The target was the flagellar biosynthesis protein FlgN from Clostridiaceae.

Target sequence: MLLELKHIMEEEYTVLKKLLEALREQNRYLVRREAFNLDKIVKILEERSKNVALLEMKRRKLTKNRPMREIIEEAKDDNLKKIYEDIVEVLQKMQFQKDTNEALIKHGMIFTHQMLRALNPNVEAKTYNSIGRSR

Starting nanobody sequence, numbered sequentially: QLQLVESGGGLVQAGGSMRLSCAASGSISNYVMGWHRQAPGKQRELVAAIGRSVTIYDDSVKGRFTISRDNTKNTVYLQMNSLKVEDTAVYYCARFSLLDPEGDYWGQGTQVTVSS

All structures and outcomes described here were computed from models of the binding interface rather than measured.

The first design changed binder aspartate 100 to asparagine and was predicted to engage the target less strongly than the starting nanobody. In CDR3, Asp100 had formed a hydrogen bond with target Tyr84. Asparagine offered a similar shape without the charge, but this design could not be placed reliably on the target, so the cause stayed uncertain. The starting nanobody remained the reference, the best design so far and the basis for the next change.

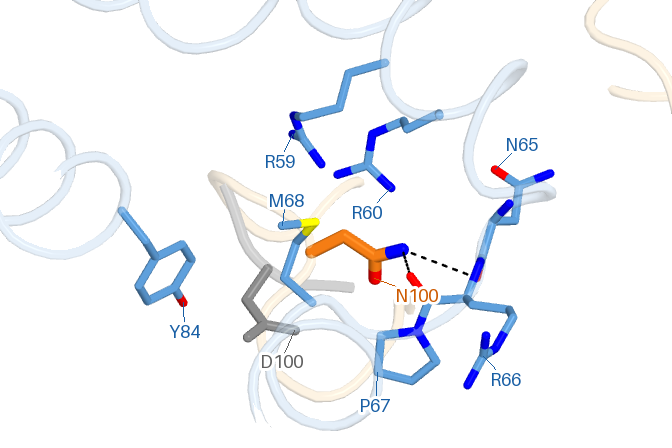
Aspartate 100 to asparagine, with the old side chain gray, the new one orange and target residues, including Arg60 and Tyr84, blue. These views use one predicted model apiece and draw its polar contacts as dashes; the text goes by what most predictions agree on, which may be fewer bonds.

Changing binder valine 32 to isoleucine increased the predicted affinity. This CDR1 residue kept its contacts with target Ala53 and Met57 and now also reached Glu56. In CDR3, binder Leu98 gained a contact with the same glutamate, and Leu99 a backbone hydrogen bond to it. The extra carbon probably improved the fit against the target helix, and Ile32 was carried forward.

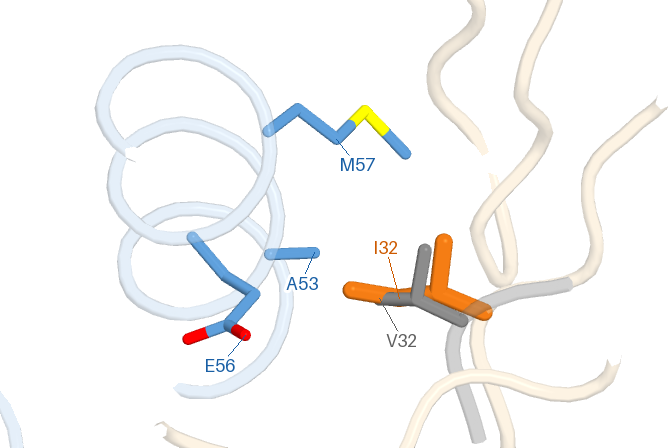
Valine 32 to isoleucine, beside target Ala53, Glu56 and Met57.

With aspartate 104 changed to glutamine, the binder was predicted to bind far less tightly than the reference. Its CDR3 aspartate had formed a salt bridge with target Arg60, which a neutral amide could not reproduce. No dependable binding arrangement emerged, and the change was dropped.

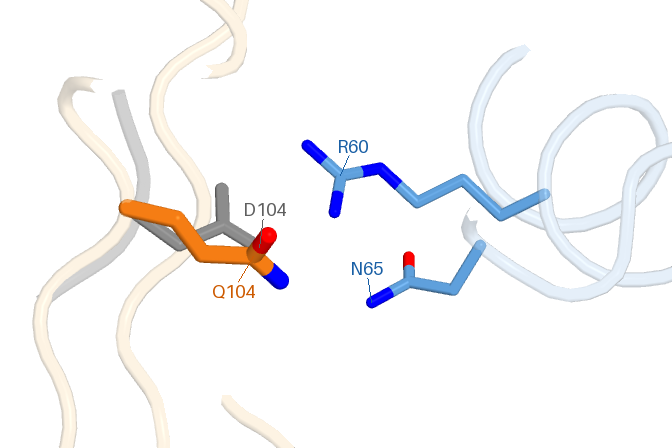
Aspartate 104 to glutamine, laid onto the reference pose near target Arg60 and Asn65.

Between the reference and a design changing binder aspartate 104 to tryptophan, the better predicted binder was the reference, by a wide margin. The bulky ring offered no counter-charge to target Arg60, and the position of the nanobody was again uncertain.

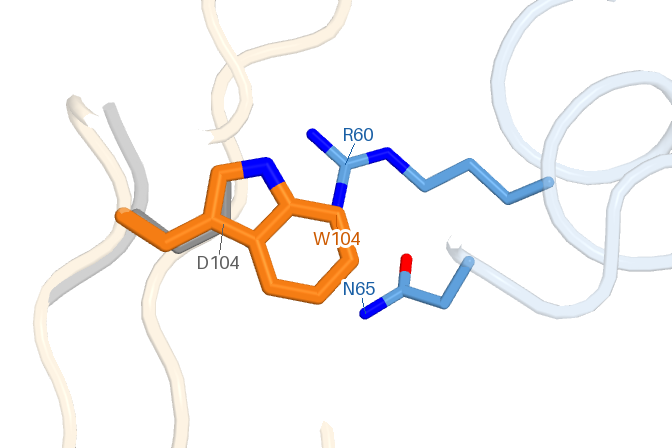
Aspartate 104 to tryptophan, laid onto the reference pose near target Arg60 and Asn65.

The change of binder aspartate 104 to glycine greatly harmed predicted binding and also left no reliable pose. Since an amide, a large ring and the absence of a side chain all fared badly, the likeliest shared cause was loss of the negative charge facing target Arg60. The binder kept Asp104.

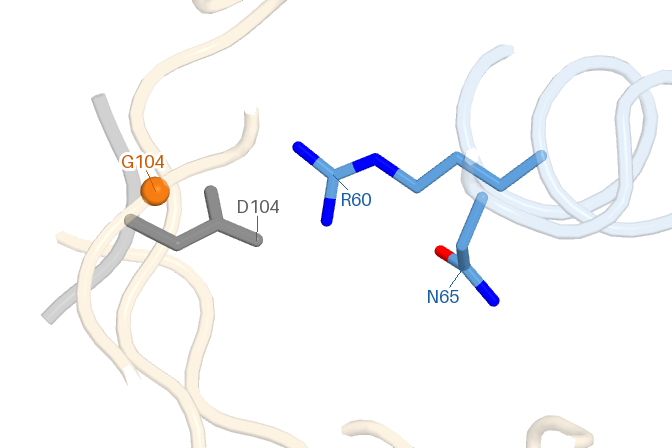
Aspartate 104 to glycine, with target Arg60 and Asn65.

The proline 101 to alanine design was predicted to engage the target less strongly than the reference. Binder Pro101, in CDR3, had rested against target Arg60 and Asn65, whereas alanine found no stable partner. Binder Leu99 also lost its backbone hydrogen bond to target Arg59 and its contact with Leu91, suggesting that the rigid proline helped shape the loop. New contacts elsewhere, including a hydrogen bond from binder His36 to target Asn65, evidently did not compensate.

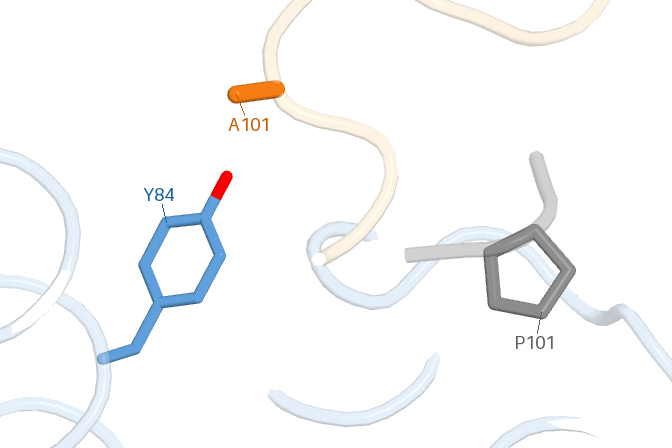
Proline 101 to alanine near target Tyr84, with the old binder laid onto the new pose.

Changing binder aspartate 100 to leucine decreased the predicted affinity. Leucine lay against target Tyr84 but could not hydrogen bond to it. Binder Glu102 gained a hydrogen bond to the backbone of target Met68, while binder Leu99 lost its backbone bond to target Arg59. Together with the asparagine result, this suggested that aspartate suited the loop better than an uncharged residue of similar size.

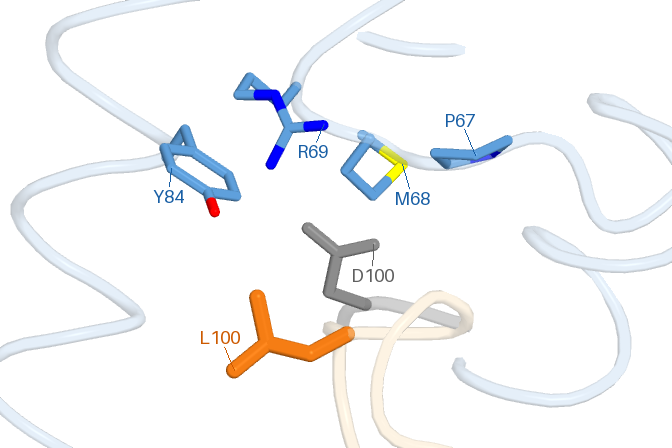
Aspartate 100 to leucine, among target Pro67, Met68, Arg69 and Tyr84.

With glycine 51 changed to phenylalanine, the binder was predicted to bind more tightly than the reference. The CDR2 glycine had only grazed target Met57, but the ring covered target Ser49, Lys50 and Ala53, and binder Arg52 also came against that lysine. Burying more of the helix apparently outweighed the loss of the hydrogen bond between binder Asp100 and target Tyr84. Phe51 joined the reference.

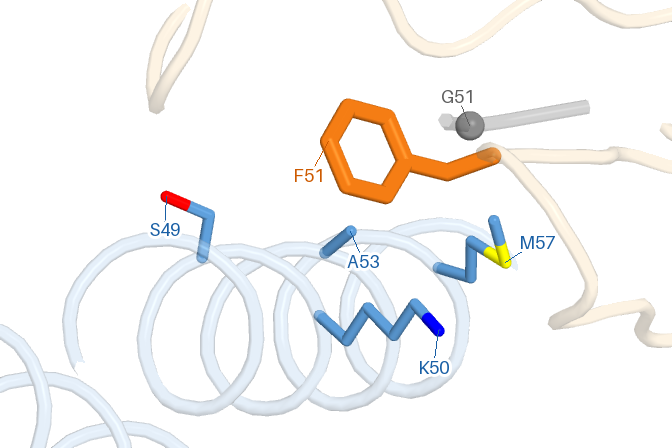
Glycine 51 to phenylalanine, beside target Ser49, Lys50, Ala53 and Met57.

The next design changed binder isoleucine 50 to tryptophan, phenylalanine 51 to serine, aspartate 100 to glutamine and aspartate 104 to tryptophan. Of this design and the reference, the reference was by far the better predicted binder. Binder Ile50 and Asp100 had made only marginal contact, with target Met57 and Arg60 respectively, but the other changes removed the ring on the helix and the salt bridge to target Arg60. No trustworthy pose remained. Tryptophan 104 had been very damaging alone and might have sufficed here, though the contributions could not be separated.

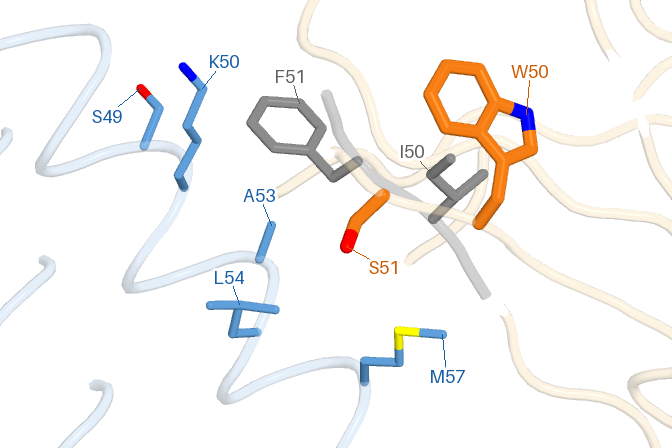
Phenylalanine 51 to serine and isoleucine 50 to tryptophan, with target Ser49, Lys50, Ala53, Leu54 and Met57.

The change of binder leucine 98 to valine severely weakened predicted binding. In CDR3, leucine had pressed against target Glu56 and Leu91, while valine scarcely reached the latter. Both side chains are hydrophobic, so the site probably depended on the length of leucine, which was retained.

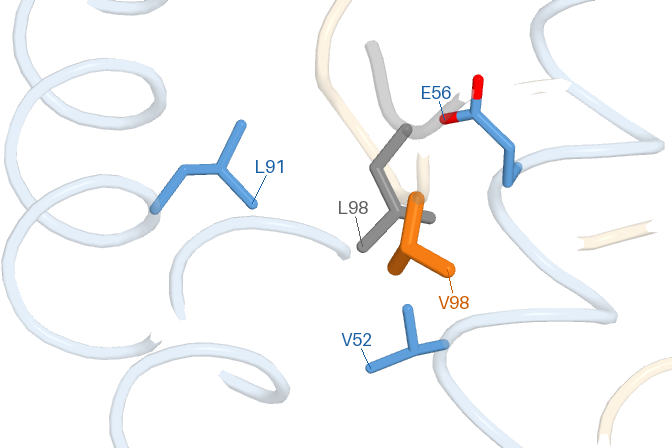
Leucine 98 to valine, near target Val52, Glu56 and Leu91.

The glutamate 102 to aspartate design was predicted to engage the target about as strongly as the reference. The shorter CDR3 acid preserved both the contact with target Pro67 and the salt bridge to target Arg69, so this site seemed tolerant of either length. Some packing elsewhere was lost at little apparent cost, and the reference kept Glu102.

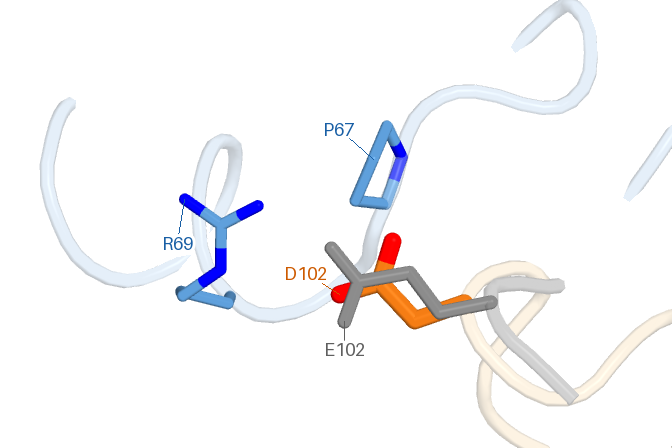
Glutamate 102 to aspartate, with target Pro67 and Arg69.

Changing binder alanine 49 to glutamate sharply decreased the predicted affinity. This CDR2 position still touched target Met57, but binder Val54 no longer did. Target Lys61 lost both its salt bridge with Asp59 in the binder framework and its backbone hydrogen bond with binder Tyr57. A larger, charged group beside the nonpolar methionine may have disturbed the surrounding contacts, and the change was discarded.

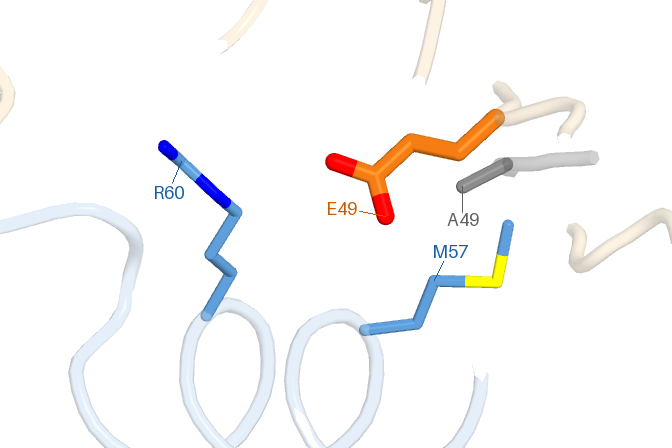
Alanine 49 to glutamate, beside target Met57 and Arg60.

With serine 97 changed to valine, the binder was predicted to bind more tightly than the reference. The contacts did not explain this: the backbone hydrogen bond to target Arg60 persisted, and binder Leu46 lost contact with target Lys61. The branched side chain may have steadied CDR3. Val97 was carried forward.

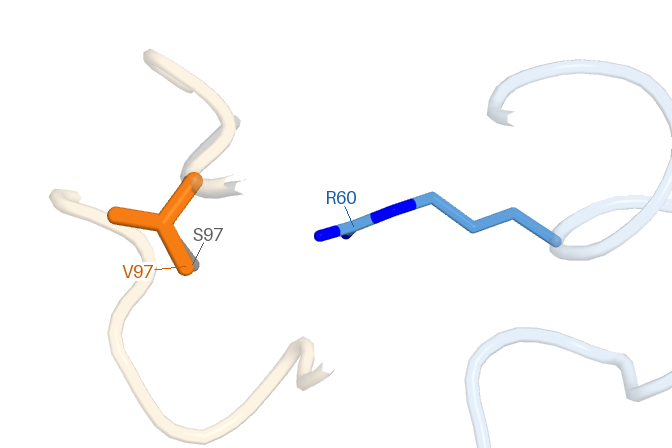
Serine 97 to valine, with target Arg60.

Between the reference and a design changing binder isoleucine 56 to phenylalanine, neither was clearly the better predicted binder. The CDR2 ring kept the contact with target Met57 and extended to Lys61 as the pose shifted. Broader contact thus brought no evident advantage, and the reference was unchanged.

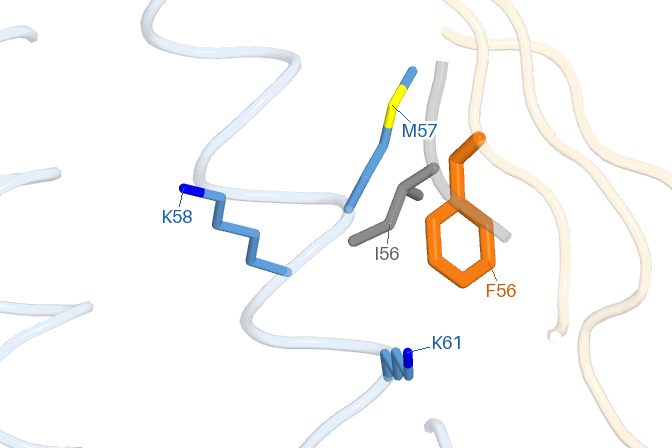
Isoleucine 56 to phenylalanine, near target Met57, Lys58 and Lys61.

The combined change of binder arginine 52 to glycine, serine 53 to glycine, isoleucine 56 to phenylalanine and leucine 99 to tyrosine helped predicted binding. In CDR2, the glycines gave up the arginine's packing and the serine's hydrogen bond at target Lys50, while binder Phe56 again spanned target Met57 and Lys61. Like the leucine before it, binder Tyr99 lay against target Tyr84, Ile87 and Leu91 and made a backbone hydrogen bond to Glu56. It lost the contact with target Val88 and the backbone bond to Arg59, but packed against target Met9, Glu12, Arg59 and Met68 and hydrogen bonded to Glu12.

The pose also shifted, bringing hydrogen bonds from binder Asn30 and Tyr31 to the target loop containing Leu116 and Asn120. A ring with a polar tip plausibly suited a largely hydrophobic pocket that included a glutamate. However, only phenylalanine 56 had been examined alone, with no clear effect, so no single change could be credited. All four entered the reference.

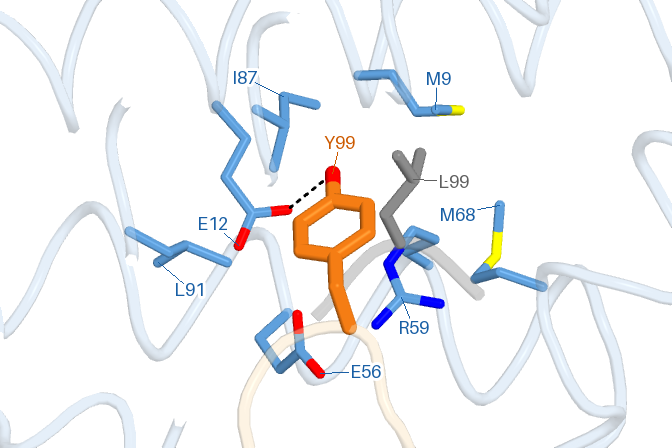
Leucine 99 to tyrosine, among target residues including Met9, Glu12, Met68, Ile87 and Leu91.

The phenylalanine 51 to serine design was predicted to engage the target less strongly than the reference. The binder's ring had contacted target Ser49, Lys50, Ala53 and Leu119, whereas serine merely brushed target Ala53 and Met57. The hydrogen bonds from binder Asn30 and Tyr31 to the target loop also disappeared, suggesting that the ring helped hold that loop beside CDR1. Phenylalanine was retained.

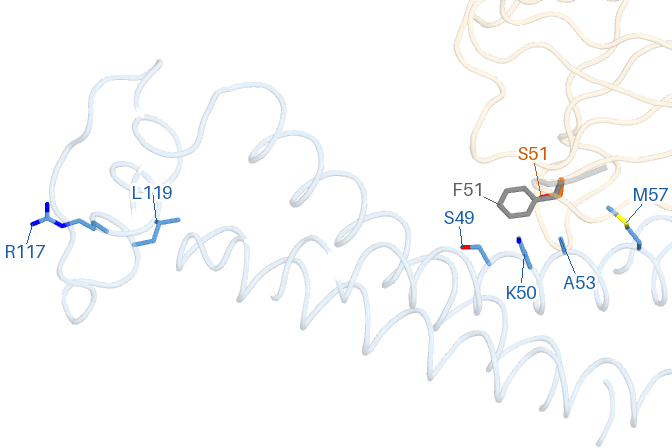
Phenylalanine 51 to serine, with target residues including Ser49, Lys50, Ala53 and Leu119.

The best design overall carried Ile32, Phe51, Gly52, Gly53, Phe56, Val97 and Tyr99. It was predicted to bind far better than the starting nanobody, with a confidently modelled interface.

Final sequence: QLQLVESGGGLVQAGGSMRLSCAASGSISNYIMGWHRQAPGKQRELVAAIFGGVTFYDDSVKGRFTISRDNTKNTVYLQMNSLKVEDTAVYYCARFVLYDPEGDYWGQGTQVTVSS

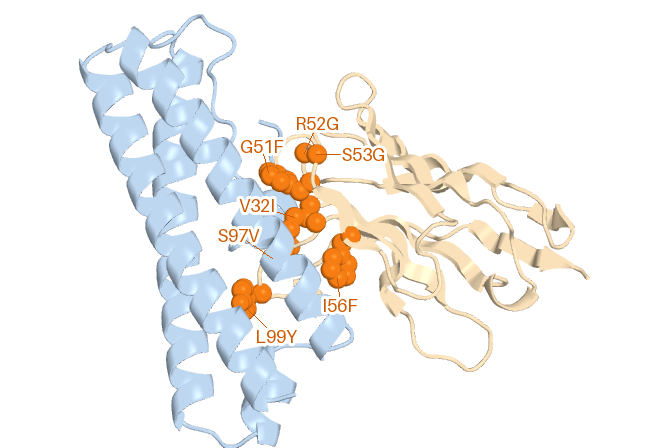
The final complex, with the target pale blue, the binder pale orange and side chains that differ from the start as orange spheres.

Overall, the predictions favored a binder that covered the target helix from Ser49 to Met57 with hydrophobic side chains, notably isoleucine at position 32 and an aromatic ring at 51, while keeping alanine at 49. In CDR3 they favored the reach of leucine at 98, proline at 101, valine at 97 and especially aspartate at 104, opposite target Arg60. Binder position 102 accepted either acid opposite target Arg69, and binder position 56 either isoleucine or phenylalanine. Tyrosine at 99 and glycines at 52 and 53 were supported only in combination. The binder changes most to be avoided were removing the charge at 104, shortening 98 and placing glutamate at 49, with smaller predicted penalties for serine at 51, alanine at 101, and asparagine or leucine at 100.